The target is dihydrofolate reductase.

Target sequence: MSLNLVWAQTPAGVIGADGRIPWHVPEDQARFRRLTTGHAVVMGRATWQSLPPRVRPLPGRRNVVLSRDPAFTAPGAEVARSFADALALVGDDETWVIGGRAVLDAALPVADRAEVTLVDLDVPGDTDAPRLDPGEWREQDPDDTTGRWQTSGGVRFRYRTWVRR

Starting binder sequence: DESLAEEFKNATPEQRTNFIYEFLYLLFQSSNGNVSDEELLRELLEQFPSYSEEELRELIREFREMMREFYAENGLYPPFFQ

Folding the sequences together gives this model.
Amino acid sequence: MSLNLVWAQTPAGVIGADGRIPWHVPEDQARFRRLTTGHAVVMGRATWQSLPPRVRPLPGRRNVVLSRDPAFTAPGAEVARSFADALALVGDDETWVIGGRAVLDAALPVADRAEVTLVDLDVPGDTDAPRLDPGEWREQDPDDTTGRWQTSGGVRFRYRTWVRR
Amino acid sequence: DESLAEEFKNATPEQRTNFIYEFLYLLFQSSNGNVSDEELLRELLEQFPSYSEEELRELIREFREMMREFYAENGLYPPFFQ
């Protein structure tokens, strides 16, 4: 079983502003789908509720939604009341933790890998990325096939893969 | 790439529609709803070349209606992955 995190951020660590992603990188959206389709995805209640009806559950993925509220239901998904319960549900499945910040934080101590998109923008935001302690995490070679800077619509971005020491 | 193509190839028409809706939603969300139908169509033609322009325009129209209803129920567009 592998437990993986995935998110996008600016160099300053911004992952969101006013409840949205303040950039548009279609290549990163396609990468997100490639990484997660066919696997389990773990998300918080707010992320689940942000999906419109025909996108909820995320198609082609086993959706697991975290909520401490015993009355919360998520038709088409499995609900877990804690992160430990979510891990028990997914078992040996390749698993991707997709957000929000609180769920990424919960996964961080036990995650094996983080796939981070670095978007070369200087934009203000109200939500920051998790911090990857360099004592616990190392970056794989940034010169891998997707580790070089790319451009989409005038926005520079690159992918960074982090693995647990 | 191969995983997405395999899932899409084996999908029912309804499941394929839901994959297209996910793609549209992520584009829509990343632009905070400020994306034209022509921009959406251009992206869809690139990603889903087996669909006709007429089919994709209809999917965009249905997507816009779904988002309008979703906004009406929620008061604003919900947050992205954070």

Every structure and binding outcome described here is a computational prediction, not a measurement.

The first candidate changes the binder's L to F at position 4 and Y to F at position 25. L4 rests on the target's R33 and T37, while Y25 lies against L51, P52 and V55 and hydrogen-bonds to the S50 backbone. Predicted affinity is much higher, and this becomes the baseline. Both new rings keep the old packing partners, and only the hydroxyl's bond goes. That greasy patch may suit a plain ring, though either substitution could be responsible.

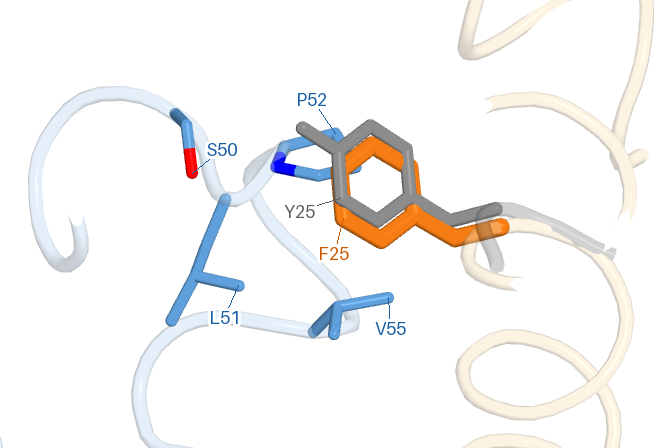
Y to F at position 25 near the target's S50, L51, P52 and V55, with the old side chain gray, the new one orange and target residues blue. In every panel, a dashed line is a polar contact in that particular model; a bond that most other predictions lack is treated as absent in the text.

Next come F to S at position 25, L to N at 26 and F to M at 70. The old residues cover the target's L51, P52 and V55; Q29 and F32; and S50 through P53, respectively. The set is expected to hurt badly. No reliable bound arrangement emerges, plausibly because so much nonpolar packing disappears at once.

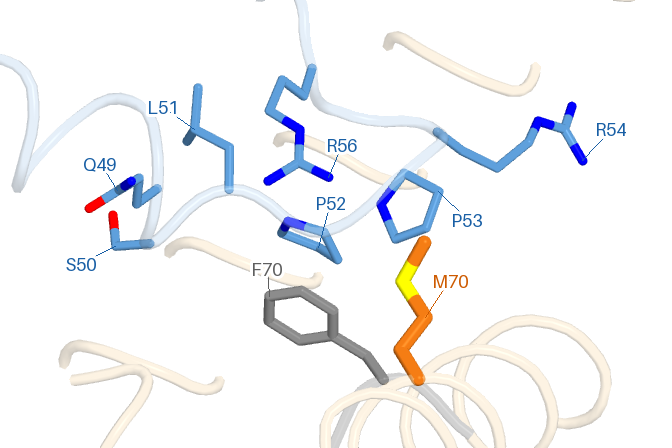
F to M at position 70, overlaid on the earlier pose near the target's S50 through R54.

Another candidate makes F to L at position 23, which touches the target's A30, and F to I at 25, on the L51 patch. This is computed to be highly unfavorable. The binder has no dependable placement, suggesting that hydrophobicity alone cannot replace the shape of one or both rings.

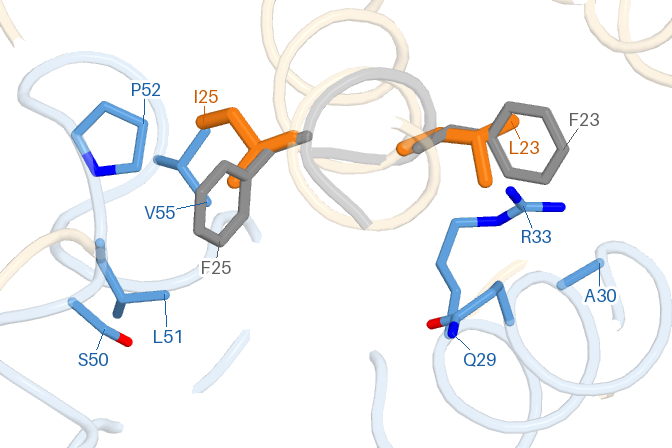
F to L at position 23 and F to I at 25, overlaid on the earlier pose near the target's A30, L51, P52 and V55.

N to Y at position 18 is paired with Q to D at 82. N18 hydrogen-bonds to the target's R54 and meets P59, while Q82 grazes G19. The pair is predicted to destabilize the complex severely. With no trustworthy pose, crowding by the tyrosine is only a guess.

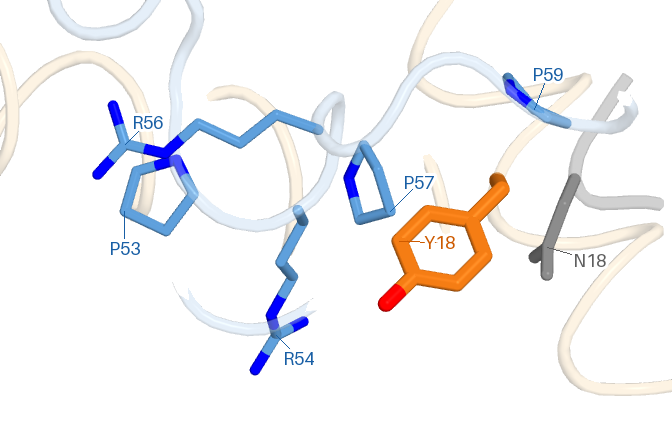
N to Y at position 18 near the target's R54, P57 and P59.

The next candidate combines T to V at position 17, S to F at 30 and E to K at 46. T17 brushes the target's R54, S30 hydrogen-bonds to H24, and E46 has no lasting partner. The trio is expected to help and becomes the baseline. F30 settles against the target's I21 and Q29, while V17 and K46 add no contacts. The new packing may contribute, but so may effects on the binder's own helices.

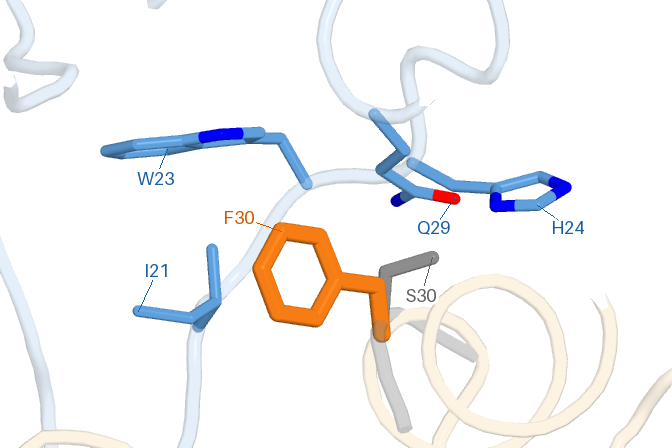
S to F at position 30 near the target's I21, H24 and Q29.

D to Q at position 1, N to W at 18 and P to Y at 78 follow. N18 sits on the target's P59, D1 skims R34 and L35, and P78 skims S50. Predicted affinity is lower. W18 packs on the target's P57 and P59, and backbone hydrogen bonds form from W18 to P57 and Y78 to G19. However, binder residues F4 and E7 leave the target's T37, so the gains may cost the first helix its seat.

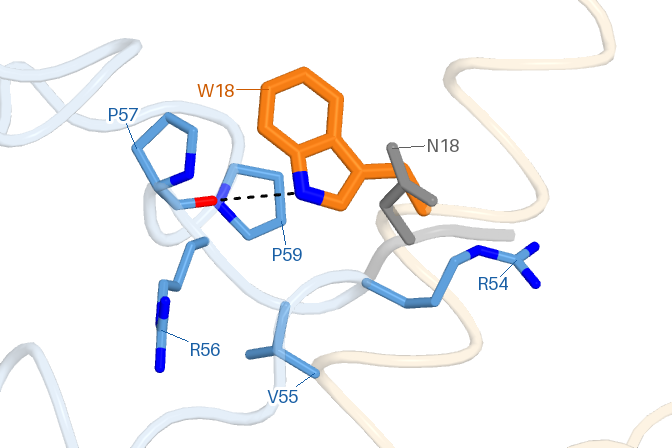
N to W at position 18 near the target's R54, P57 and P59.

Then come F to A at position 23, which lies on the target's Q29 and A30, and E to Y at 39, which hydrogen-bonds to H24. The pair is predicted to be harmless but no gain, and is not kept. A23 hardly reaches the target, while Y39 both bonds to and packs on H24. The ring at 23 seems dispensable, unless the tyrosine compensates.

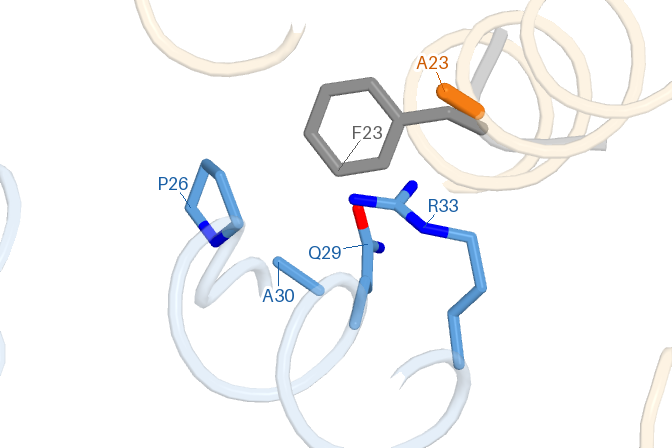
F to A at position 23 near the target's Q29, A30 and R33.

Y to H at position 21, which leans on the target's R54, accompanies F to I at 23, beside Q29 and A30. These are computed to be strongly unfavorable. H21 stays on R54 and I23 meets R33, but the binder's F19, E43 and Q47 lose packing. Isoleucine's branching may sit poorly in this helix, or histidine may suit arginine less well.

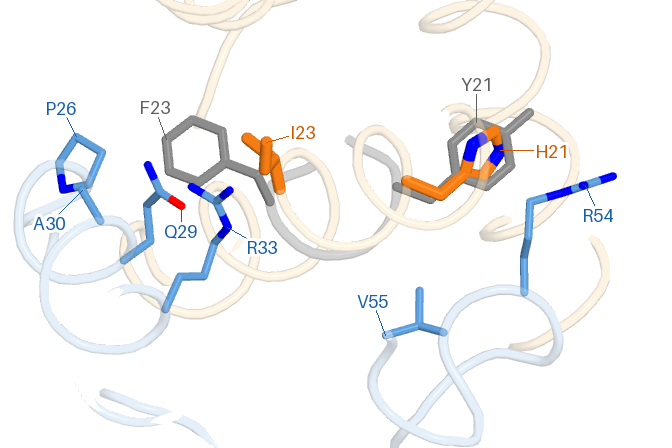
Y to H at position 21 and F to I at 23 near the target's Q29, A30, R33 and R54.

The following candidate has D to A at position 1, E to S at 7 and M to F at 66. D1 grazes the target's R34 and L35, E7 covers T37 and G38, and M66 spans P52 through R54. Predicted affinity drops sharply. S7 scarcely reaches the target, F66 misses P52, and the binder's F70 leaves L51. Both a shortened side chain and a stiffer one may loosen the fit.

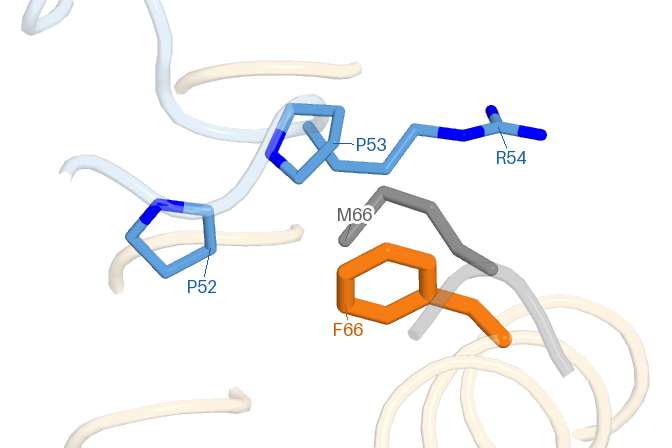
M to F at position 66 near the target's P52, P53 and R54.

At the binder's tail, F to L at position 81 joins Q to E at 82. F81 lightly touches the target's T47 and I98, and Q82 has no regular partner. This is predicted to be harmful. L81 brushes the target's I21, and E82 brushes V6 through A8, I98 and G99. Such faint contacts leave the result unexplained.

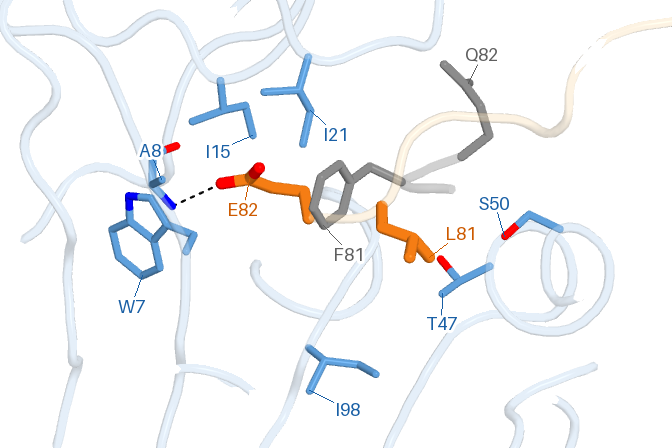
F to L at position 81 and Q to E at 82 near the target's W7, I21, T47 and I98, with the old binder overlaid on the new pose.

Next are F to W at position 4, L to Q at 26 and P to L at 79. F4 rests on the target's R33, R34 and T37, L26 on Q29, and P79 just reaches G19. The combination is expected to hurt greatly. W4 and Q26 keep their partners, but the binder's F23 and E43 lose theirs. Extra bulk at 4 or polarity at 26 may shift the helices.

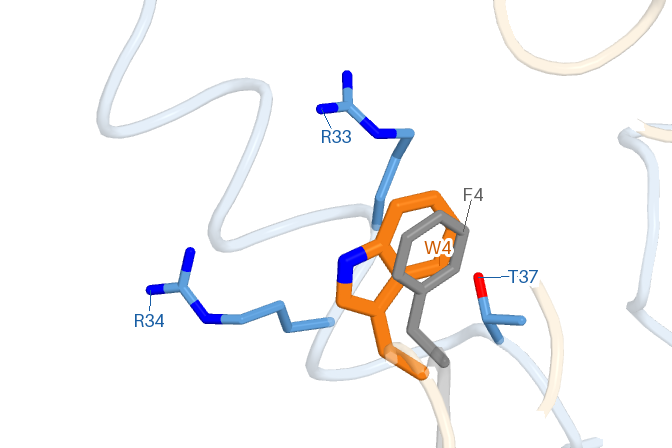
F to W at position 4 near the target's R33, R34 and T37.

Another candidate makes F to I at position 23, L to R at 26, Q to T at 47 and F to L at 80. The first three old residues gather around the target's Q29, A30 and R33, while F80 meets T47 and L51. A large destabilization of the complex is predicted. No credible pose remains; placing arginine near the target's R33 is one possible cause.

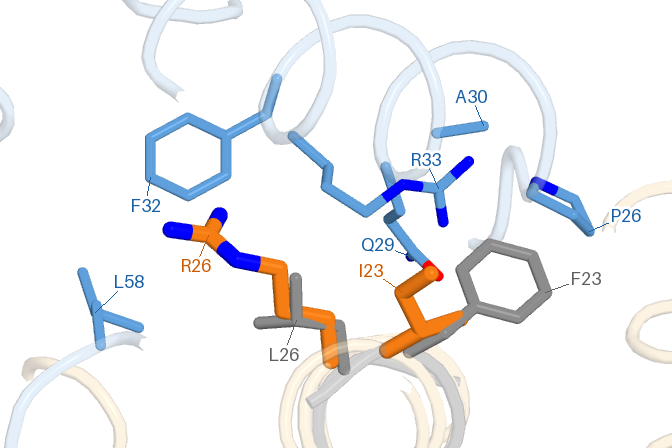
F to I at position 23 and L to R at 26, overlaid on the earlier pose near the target's Q29, A30 and R33.

Q to L at position 47 comes with Q to E at 82. Q47 touches the target's A30 and hydrogen-bonds to R33, while Q82 has no steady partner. Predicted affinity is far lower. The placement is uncertain, and although leucine cannot make that bond, the glutamate shares suspicion.

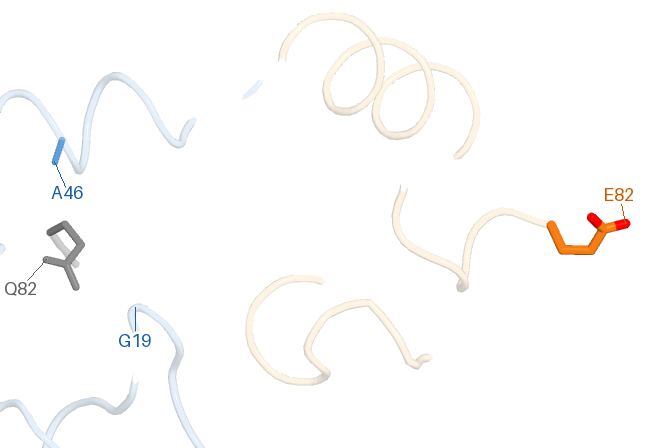
Q to E at position 82, overlaid on the earlier pose near the target's G19 and A46.

Q to D at position 47, again beside the target's A30 and R33, is tried with G to P at 75, which makes no lasting contact. The pair is computed to be very unfavorable. D47 forms a salt bridge with R33, yet packing on the target's A30, Q29 and G38 is lost. Glutamine's reach may matter more than charge, or proline may strain the binder's loop.

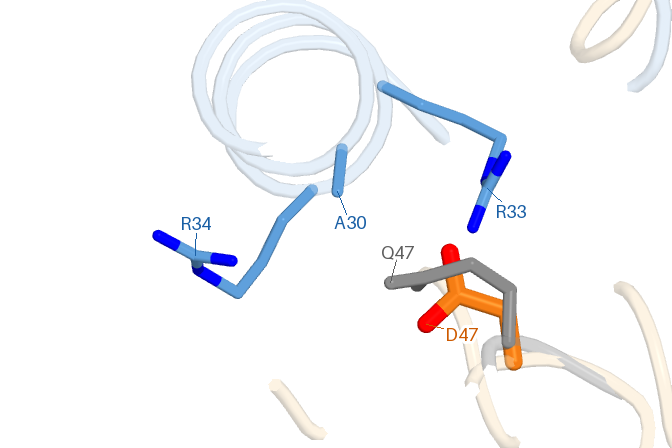
Q to D at position 47 near the target's A30, R33 and R34.

F to Q at position 23 and F to S at 30 replace rings lying on the target's Q29 and A30, and I21 and Q29, respectively. They are predicted to stabilize the complex and form the new baseline. Q23 hydrogen-bonds to the target's Q29 and R33, and S30 to H24 and Q29. This polar face appears to welcome such a network, so the earlier gain may not have depended on F30.

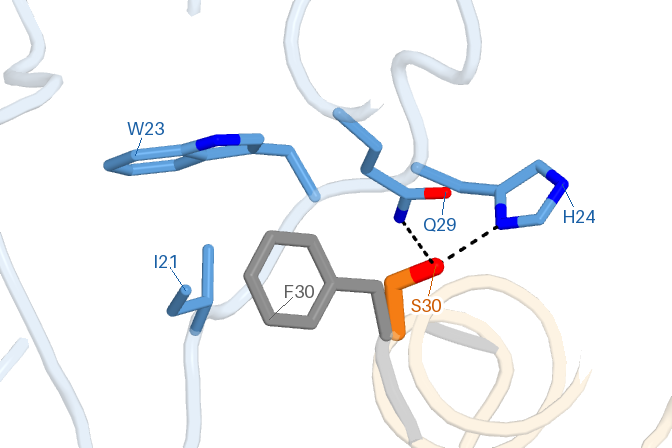
F to S at position 30 near the target's I21, H24 and Q29.

Then come Q to T at position 15, Q to R at 29, G to A at 33 and F to L at 80. In this baseline only the binder's Q29 touches the target, faintly, at S50. The set is predicted to be helpful and is carried forward. T15 now skims the target's P59, and R29 skims I21 and S50, too little to explain the gain.

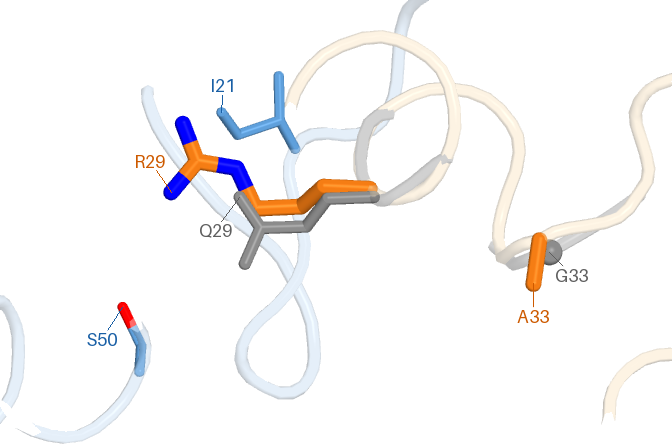
Q to R at position 29 and G to A at 33 near the target's I21 and S50.

A further candidate has E to K at position 22, F to Y at 25, L to I at 26 and L to S at 27. E22 forms a salt bridge with the target's R61 and packs on R33, V55, L58 and P59; the others meet the L51 patch, Q29 and P26, respectively. This is expected to hurt severely. No convincing pose is found, and reversing the charge opposite R61 is a likely contributor.

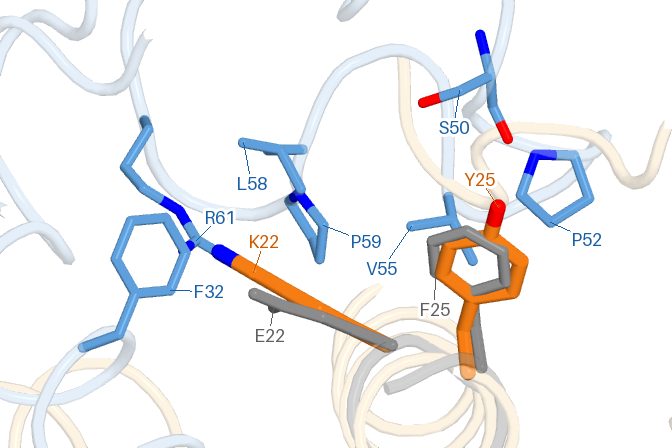
E to K at position 22 and F to Y at 25, overlaid on the earlier pose near the target's P52, V55, L58 and R61.

S to Q at position 3, which has no steady partner here, joins Y to F at 21, on the target's R54. Predicted affinity is essentially unchanged, so the baseline stands. Q3 grazes the target's T37 and F21 keeps R54, suggesting that the hydroxyl matters little.

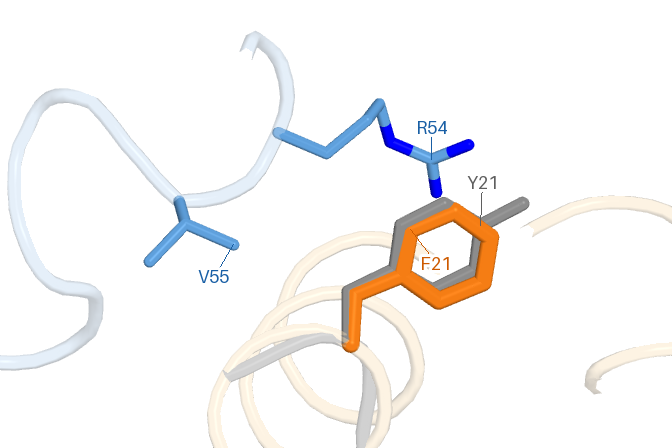
Y to F at position 21 near the target's R54 and V55.

The best design overall is the baseline that gained T15, R29, A33 and L80, with a confidently modelled interface and much higher predicted affinity than the start.

Final binder sequence: DESFAEEFKNATPETRVNFIYEQLFLLFRSSNANVSDEELLRELLKQFPSYSEEELRELIREFREMMREFYAENGLYPPLFQ

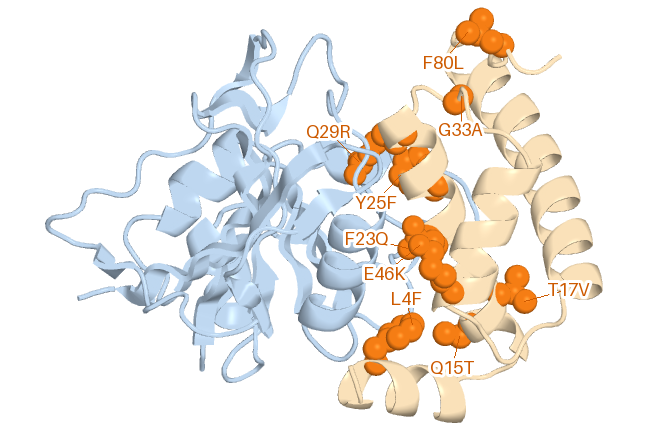
The final complex, with the target pale blue, the binder pale orange and side chains that differ from the start as orange spheres.

The predictions favor nonpolar cover for the target's S50 through V55: phenylalanine at binder positions 25 and 70, methionine at 66 and 67, and a six-membered aromatic ring at 21 against R54. They favor F4, E7 and F19 around the target's T37, a compact N18 by R54 and P59, and an acidic E22 facing R61. Along the target's H24, Q29 and R33, they favor hydrogen-bonding side chains at binder positions 23, 30, 39 and 47, beside leucines at 26 and 27.

Most substitutions were tested in groups, so the cautions are tentative. The predictions argue against losing the ring at binder position 25, adding bulk at 18, placing isoleucine at 23 or lysine at 22, replacing L26 or Q47, and ending the chain with an acidic side chain.